# Side-chain swaps in a nanobody designed against a spermine/spermidine acetyltransferase

Target, a gammaproteobacterial spermine/spermidine acetyltransferase: MNISLRDVTKDNWLDVIHLEITKEQENYVALNSESIAESSFYPHYVNRAIYRDNEVVGFIQFYQELEEGLPDEFYIAQFMVDVKYQGQGIGKIATKQVISEMSAIPECKKITILYMPGHHAMRKFYSQFGFKVTEEDENDGVVMELDVVS

Starting binder, a 123-residue nanobody: EVQLVESGGGVVQPGGSLRLSCAASGFTRRLPNMYWYRQAAGIERELIASISRGSLALYVDSVKGRFTISRDNSENTMYLQMNSLRAEDTGLYYCTANLFSIFIRNAEAFGYWGQGTLVTVSS

Here is the predicted structure of the unmutated complex.
């Protein structure tokens, strides 16, 4: 089983937007079609399809925090694995790869994630990569940050 | 503490205009996404417009072409310019804000709410 991150292209975009999550999980993530459409207005948004071998199984969007005026910070905005492929370690491998990709960008000194208050497993998941909680609010979620060592 | 304060409500005749404001304070690290909801008497709150921290605007069909959402990130203030007002636009208008995508389905369950500003459109 080989996990890779590839561009979203004219050849795979339909596969990406048809990926599914549970209805409960829809409370935590935007539709992939919405994320891809939004990125058409922001050239610094980066979209990646997650492949297992030659099959699209997930989606990641990340970007430099230009709107915040923080050019040394990058944000993982969207991250999903199709419900048929969840629980198989794909998310862990994909997260390592996207961190590696962002860490290779010279401007990147910090990577951030945000998850909603009801998504409790995410602290343990991201802590395994070295993310640490920096803000927590029961109404607005949890911010975790990873310092990129250069 | 996060606080949201709406203003600009009032009484207006059909076809008139109003401009609502929502001043946000207490967001310390990240600019919020912001939303206008309205609540007519006896009806549940409904989302009417959203604006992302990057100023991407979304509208429901009933207000498209009549309402314009905008924001001033230096003042952390959101606006709703309401034109061509109709009797069915009468209601209490709420500002909400959170740090999540404007596309998530249950955004109103998270984040912060203002107290509302009343708009009355009467002939």
């Amino acid at each position: 089983m080989n996990i890779s991150l590839r561009d979203v292209t004219k050849d795979n975009w339909l596969d990406v937007i048809h990926l599914e999550i549970t209805k409960e999980q829809e409370n935590y993530v935007a539709l992939n079609s919405e994320s891809i459409a939004e990125s058409s207005f922001y050239p610094h948004y980066v979209n990646r399809a997650i492949y297992r071998d030659n099959e699209v199984v997930g989606f990641i969007q990340f970007y430099q925090e230009l709107e915040e005026g923080l050019p040394d910070e990058f944000y993982i905005a969207q991250f999903m694995v199709d419900v048929k492929y969840q629980g198989q370690g794909i998310g862990k491998i994909a997260t390592k790869q996207v961190i590696s990709e962002m860490s290779a960008i010279p401007e990147c000194k910090k990577i951030t994630i945000l998850y909603m208050p009801g998504h409790h497993a995410m602290r343990k998941f991201y802590s395994q990569f070295g993310f640490k909680v920096t803000e927590e609010d029961e109404n607005d979620g949890v911010v975790m940050e990873l310092d990129v060592v250069s | 503490e996060v606080q949201l304060v709406e203003s600009g409500g009032g009484v207006v005749q059909p076809g008139g205009s109003l401009r609502l404001s929502c001043a946000a304070s207490g967001f310390t690290r990240r600019l919020p996404n912001m939303y206008w909801y309205r609540q007519a008497a006896g009806i549940e709150r409904e989302l009417i417009a959203s604006i992302s921290r990057g100023s991407l605007a979304l509208y429901v069909d009933s207000v498209k072409g009549r309402f314009t959402i905008s924001r001033d990130n230096s003042e952390n203030t959101m606006y709703l310019q309401m034109n061509s007002l109709r009797a069915e636009d009468t209601g209490l208008y709420y500002c909400t804000a959170n740090l999540f995508s404007i596309f998530i389905r249950n955004a109103e369950a998270f984040g912060y709410w203002g107290q509302g500003t009343l708009v009355t459109v009467s002939s």

Residues are numbered sequentially along each chain, not by an antibody scheme. The target site was strongly acidic, with Glu34, Glu38, Glu65, Glu68, Asp137 and Asp140 alongside less polar residues such as Tyr28, Ala30, Leu114 and Met116. Of the binder's three loops, CDR1 and CDR2 initially met the region around target Glu68, while CDR3 reached the less polar residues and the stretch around target Asp140. All structures and binding effects described here came from computational prediction, not from experiment.

Trial 1. Swapping serine 101 to glycine and tyrosine 112 to glutamine, both in CDR3, scored far below the starting design. The tyrosine had hydrogen-bonded to target Asp137 and rested against Asn139 and Asp140, while the serine made only marginal contact. The variant could not be placed reliably. Loss of the ring or a more flexible loop may have been responsible.

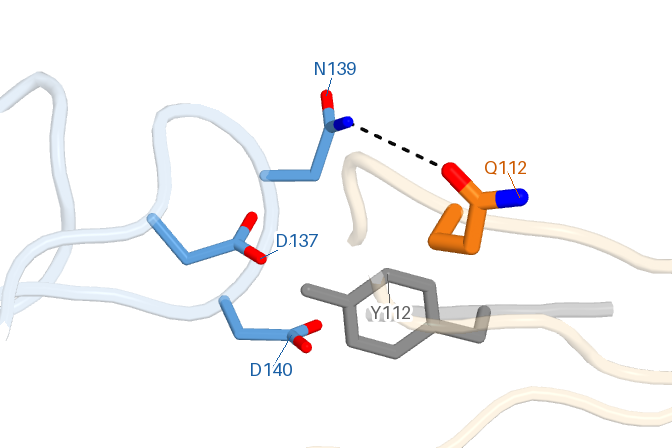
Tyrosine 112 to glutamine, with the old side chain gray, the new one orange, and target Asp137, Asn139 and Asp140 blue. Throughout, dashed lines are the polar contacts of just the one model drawn; only those that persist from model to model count as bonds in the text.

Trial 2. Leucine 31 to histidine in CDR1, with glycine 111 to histidine in CDR3, was predicted to improve binding, and both swaps were carried forward. His31 kept leucine's backbone hydrogen bond to target Glu68 and added another bond, as suits a polar ring beside a carboxylate. His111 lay against target Asn139 and bonded to its backbone, and binder Tyr112 gained a bond to that asparagine. This trial did not separate the two swaps.

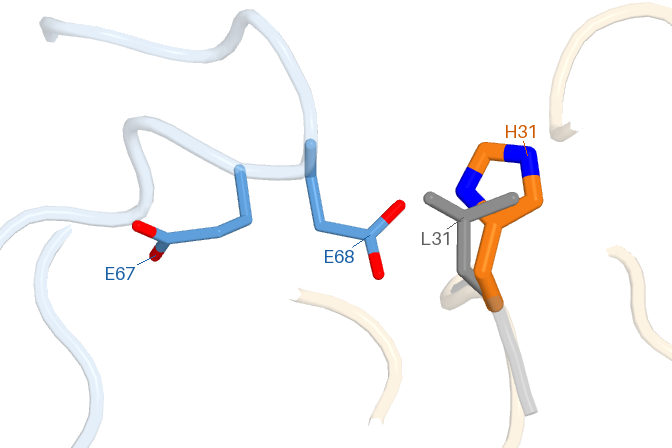
Leucine 31 to histidine, beside target Glu67 and Glu68.

Trial 3. Arginine 53 to tyrosine in CDR2, with phenylalanine 103 to histidine in CDR3, was predicted to be very harmful. The arginine had formed a salt bridge with target Glu68 and a hydrogen bond with Tyr63, and the phenylalanine had covered target Ala30, Glu34 and Glu38. With both a complementary charge and a nonpolar ring replaced, no dependable binding mode emerged.

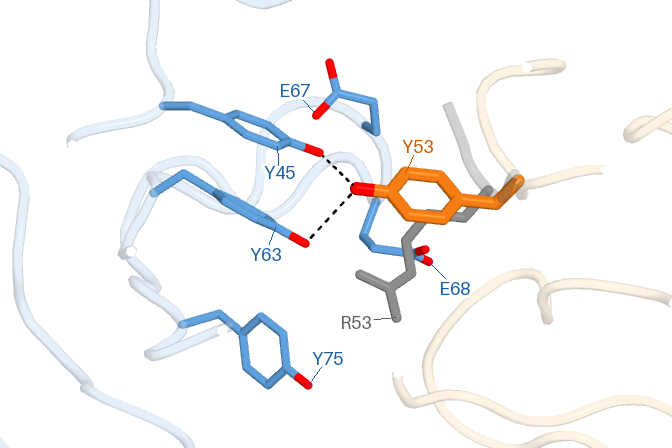
Arginine 53 to tyrosine, near target Tyr63, Glu68 and Tyr75.

Trial 4. Alanine 109 to leucine in CDR3 scored level with the best design so far and was not kept. Contact moved from target Tyr28 to Asn27, apparently an even exchange.

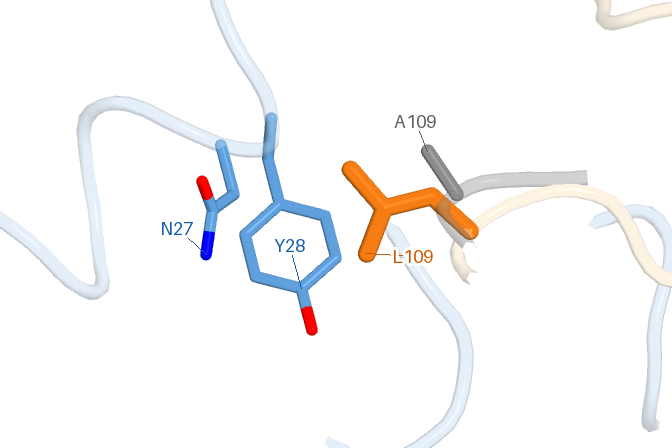
Alanine 109 to leucine, beside target Asn27 and Tyr28.

Trial 5. Leucine 56 to methionine in CDR2 was predicted to be harmless, though it was not adopted. Leucine had sat against target Glu38, whereas methionine only grazed Glu38 and Tyr42. Binder Gly54 also lost its backbone bond to target Tyr42, suggesting that these contacts mattered little.

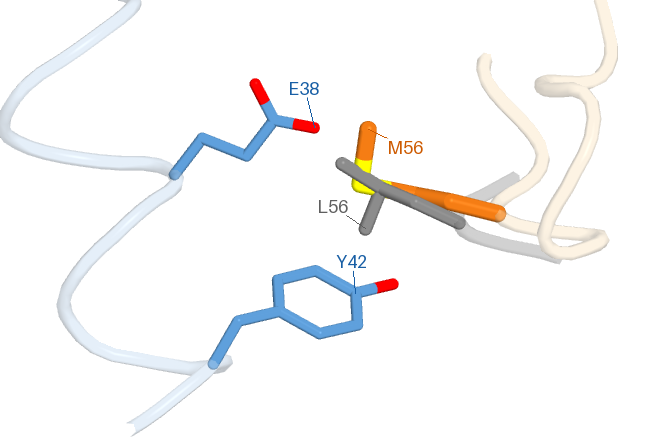
Leucine 56 to methionine, near target Glu38 and Tyr42.

Trial 6. Together, phenylalanine 27 to isoleucine in CDR1 and isoleucine 102 to valine in CDR3 were predicted to impair binding severely. Neither original residue had made much contact, yet the binder shifted. Val102 settled against target Tyr28, Val29 and Ala30, while binder Phe103 left target Ala30, Glu34 and Glu38. One or both original residues may have supported loop shape.

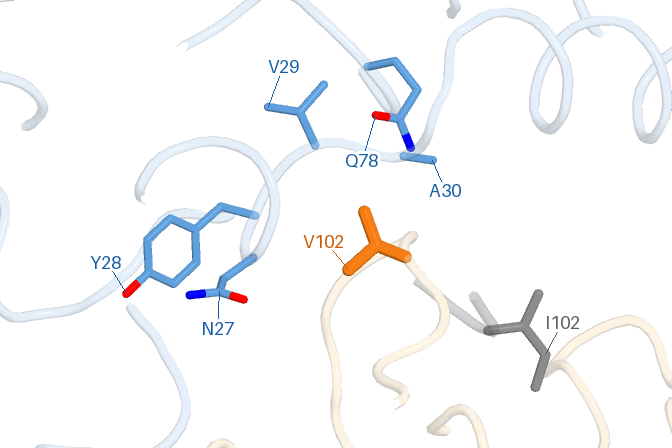
Isoleucine 102 to valine near target Tyr28, Val29 and Ala30, with the old binder overlaid on the new pose.

Trial 7. Arginine 30 to valine in CDR1, with histidine 111 to asparagine, scored below the best design so far. Valine touched target Glu68 but lacked arginine's salt bridge to Glu65 and contact with Tyr75. Asn111 retained histidine's contacts, making the lost charge the likelier cause, although binder Arg53 and Tyr112 also lost hydrogen bonds.

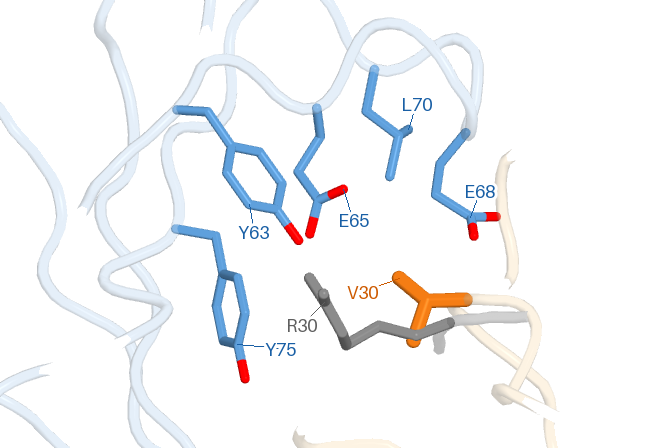
Arginine 30 to valine, near target Glu65, Glu68 and Tyr75.

Trial 8. Swapping histidine 31 to arginine and, in CDR3, phenylalanine 100 to tryptophan was predicted to be harmful. Arginine gained a salt bridge to target Glu68 but lost the backbone bond to it. The larger tryptophan ring kept target Leu114 while trading Tyr115 and Met116 for Tyr28. Either swap could have been responsible, and the new charge pair did not rescue the combination.

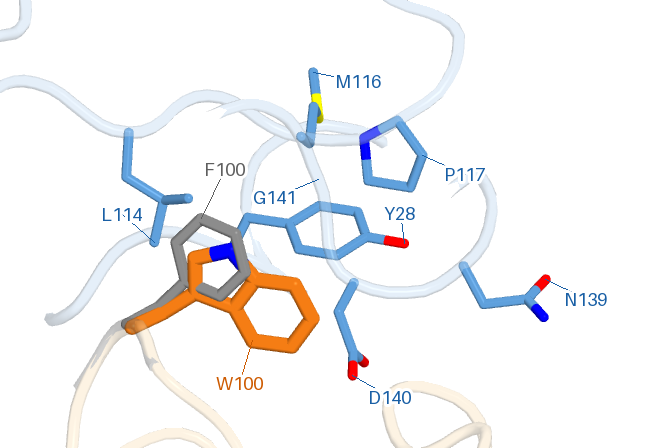
Phenylalanine 100 to tryptophan, among target Tyr28, Leu114 and Met116.

Trial 9. Phenylalanine 100 to glycine alone was predicted to impair binding. The ring had lain against target Leu114, Tyr115 and Met116. Glycine merely brushed target Glu68 and Leu114, and the binder sat differently, suggesting that the ring anchored CDR3 on this nonpolar patch.

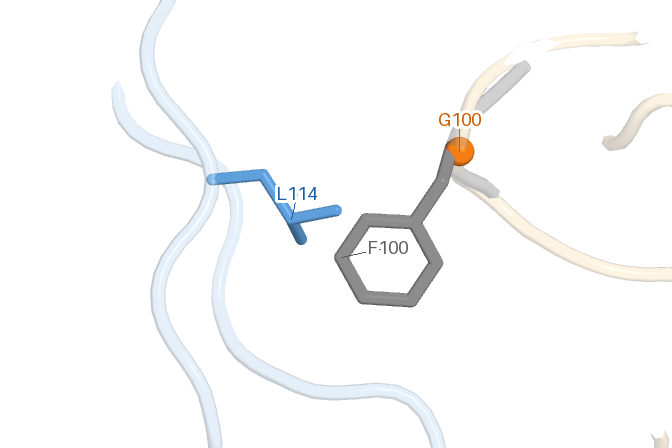
Phenylalanine 100 to glycine near target Leu114, with the old binder overlaid on the new pose.

Trial 10. Leucine 99 to serine in CDR3 scored above the best design so far and was kept. Leucine had pressed against target Leu114 and Asp140, whereas serine hydrogen-bonded to Asp140 through both backbone and side chain. Binder Thr28 also gained contacts with target Glu136, Asp137 and Asp140, and binder Arg29 moved away from the like charge of target Lys110. A small hydroxyl side chain probably suited the aspartate better, and the gains apparently outweighed the loss of binder Arg30's salt bridge and His31's backbone bond.

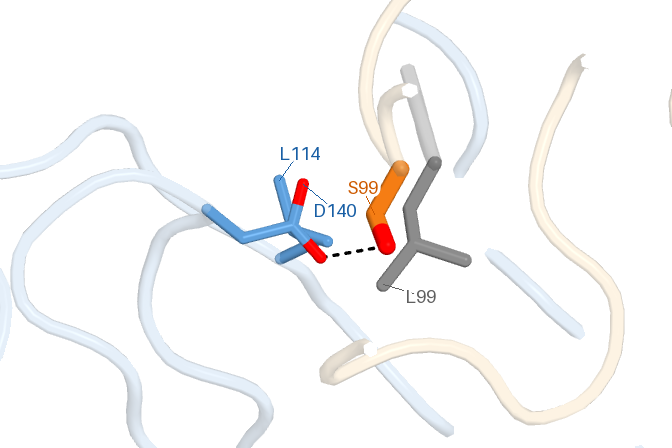
Leucine 99 to serine, beside target Leu114 and Asp140.

Trial 11. Returning histidine 111 to glycine was predicted to be neutral, and histidine stayed. Glycine scarcely reached target Asn139, so histidine's packing there appeared dispensable. This hinted that His31 drove the gain in trial 2, although the surrounding design had since changed.

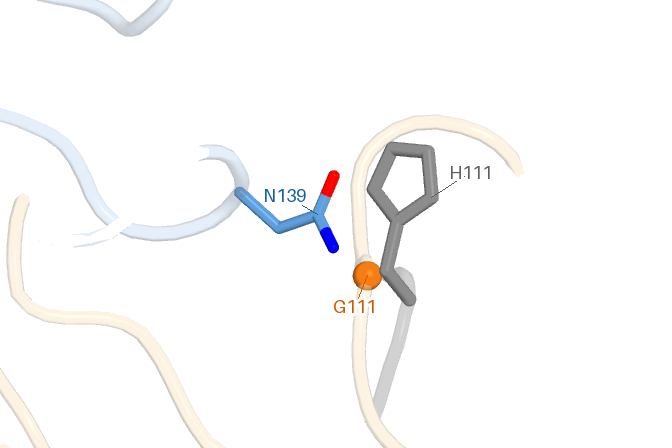
Histidine 111 to glycine, beside target Asn139.

Trial 12. Tyrosine 112 to phenylalanine scored below the best design so far. The new ring lay against target Asn139 and Asp140, but the hydrogen bonds to Asp137 and Asn139 disappeared. Because the swap removed only a hydroxyl, those bonds were the likely source of tyrosine's advantage.

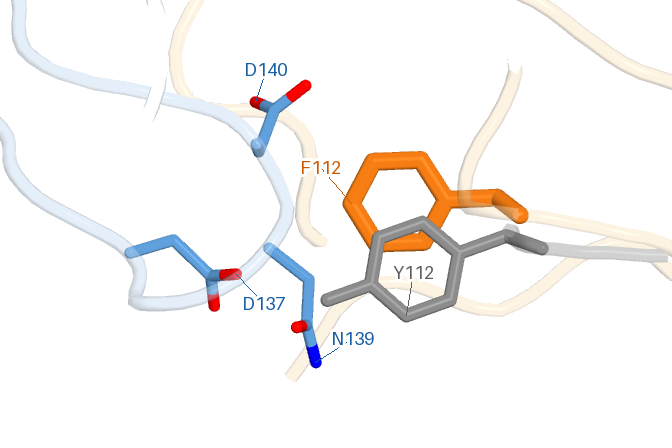
Tyrosine 112 to phenylalanine, near target Asp137, Asn139 and Asp140.

Trial 13. Phenylalanine 100 to tyrosine left predicted binding essentially unchanged and was not retained. Tyrosine preserved contact with target Tyr28, Leu114 and Asp140, though not Pro117. A ring of similar size apparently sufficed.

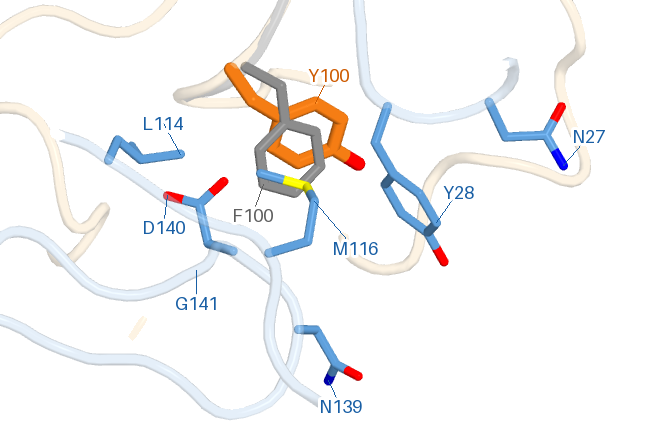
Phenylalanine 100 to tyrosine, among target Tyr28, Leu114 and Asp140.

Trial 14. Serine 101 to leucine scored far below the best design so far. Serine had fitted against target Val29 and Ala30, and with leucine the binder's placement became uncertain. The position probably had no room for a bulky side chain.

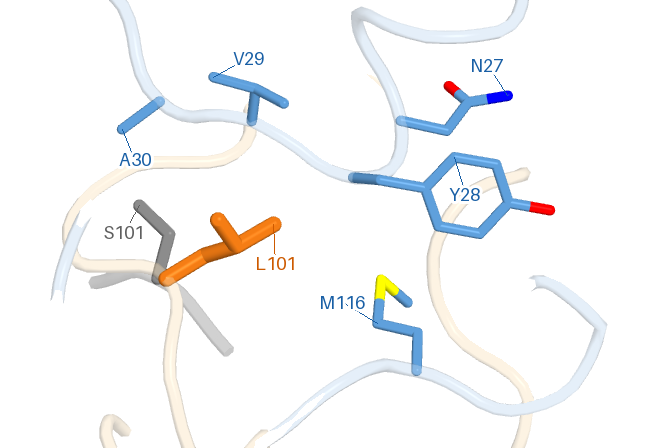
Serine 101 to leucine, near target Tyr28, Val29 and Ala30.

Trial 15. Histidine 31 to tyrosine was predicted to be harmful. Tyrosine lost the hydrogen bond to target Glu68 and hardly met that residue, while binder Thr28 lost contacts with target Glu136, Asp137 and Asp140. The longer ring may have displaced CDR1.

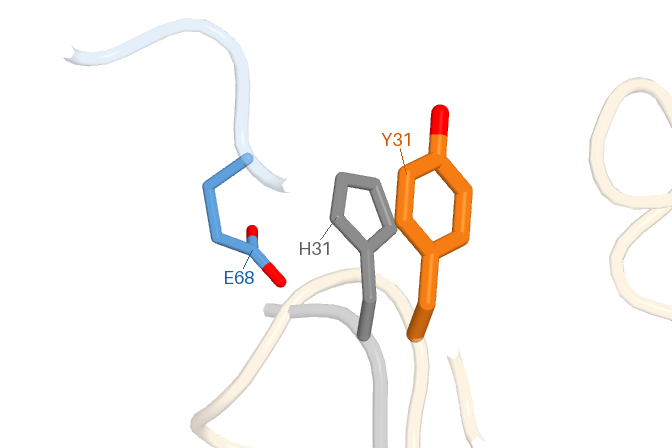
Histidine 31 to tyrosine, beside target Glu68.

Trial 16. Threonine 28 to arginine in CDR1, with isoleucine 104 to leucine in CDR3, was predicted to impair binding. Arginine formed a salt bridge with target Asp137 but gave up threonine's close packing and hydrogen bonds to Asp140. Leu104 lacked isoleucine's contacts with target Asn27 and Tyr28, and binder Arg30 replaced Arg29 at target Glu65. Close fit may have mattered more than added charge, but neither swap was tested alone.

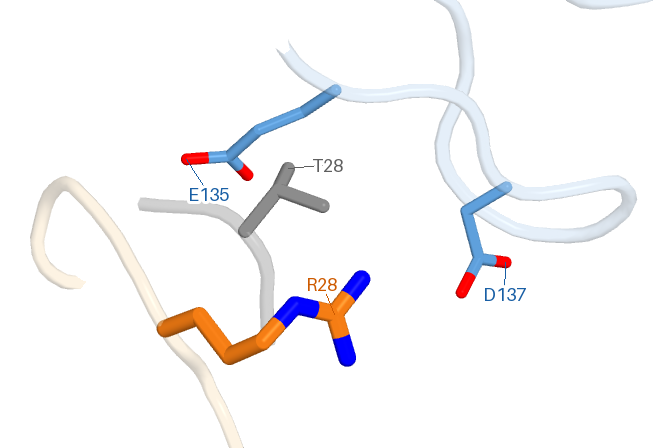
Threonine 28 to arginine near target Glu135 and Asp137, with the old binder overlaid on the new pose.

Trial 17. Phenylalanine 110 to leucine in CDR3 was predicted to be helpful and was carried forward. Neither side chain touched the target consistently, and binder Phe100, Ser101 and Ile104 each lost some packing. The contacts did not explain the gain.

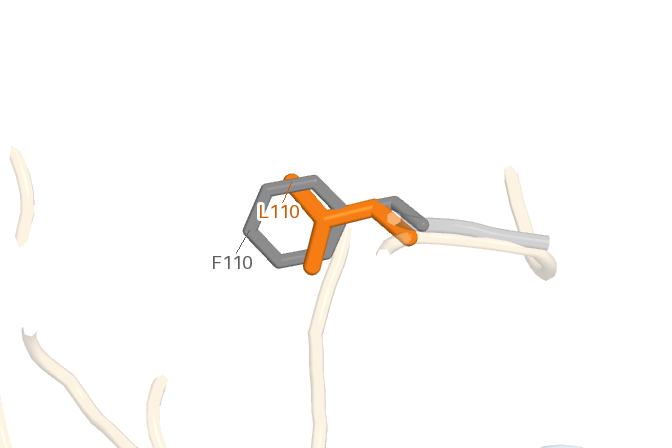
Phenylalanine 110 to leucine, with no target residue near enough to draw.

Trial 18. Histidine 31 to glutamine scored below the best design so far. Glutamine stayed against target Glu68 without histidine's hydrogen bond, and a new salt bridge from binder Arg30 to that glutamate did not compensate. The compact histidine ring may have positioned its donor better than a flexible amide could.

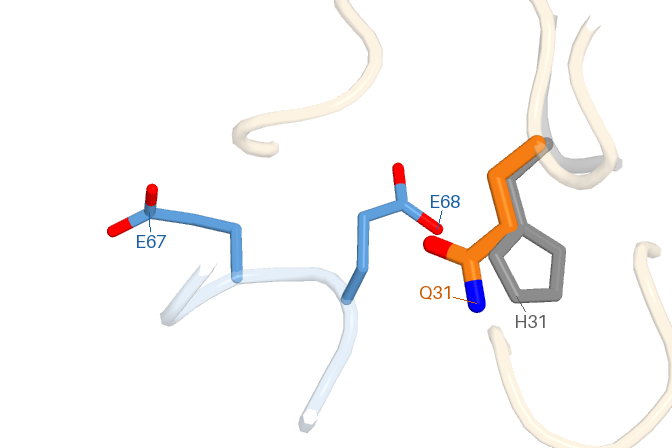
Histidine 31 to glutamine, beside target Glu67 and Glu68.

The best design overall came from trial 17 and scored far above the start, with a confidently predicted interface. It combined leucine 31 to histidine, leucine 99 to serine, phenylalanine 110 to leucine and glycine 111 to histidine.

Final binder: EVQLVESGGGVVQPGGSLRLSCAASGFTRRHPNMYWYRQAAGIERELIASISRGSLALYVDSVKGRFTISRDNSENTMYLQMNSLRAEDTGLYYCTANSFSIFIRNAEALHYWGQGTLVTVSS

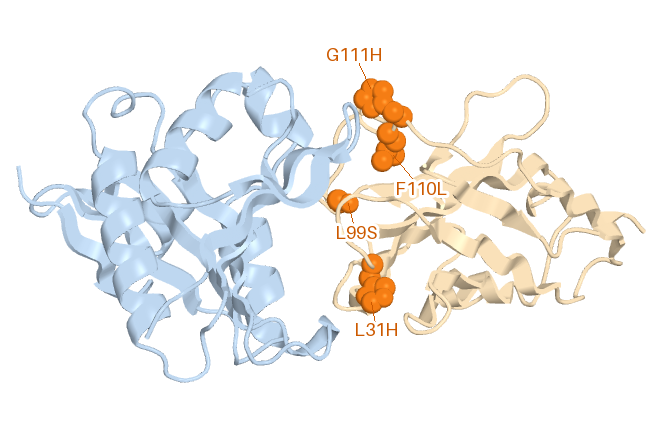
The final complex, with the target pale blue, the binder pale orange and side chains that differ from the start as orange spheres.

On this acidic site, the predictions favored well-fitted hydrogen-bond donors: binder His31 at target Glu68, binder Ser99 and Thr28 at target Asp140, and binder Tyr112 at target Asp137 and Asn139. Binder Arg29, Arg53 and Arg105 supplied salt bridges to target glutamates. On the less polar surface, the predictions favored phenylalanine or tyrosine at binder position 100 and a small serine at 101. Support for binder Thr28, Arg53 and Phe103 came only from contacts and paired swaps. Binder positions 56, 109 and 111 tolerated the single swaps tried, and leucine was preferred to phenylalanine at 110 for no evident reason.

The predictions argued against removing the binder's ring at 100 or its hydroxyl at 112, adding bulk at 101, or replacing His31. Both variants that introduced an arginine scored lower, albeit alongside a second swap, so adding positive charge was no guarantee of better predicted binding.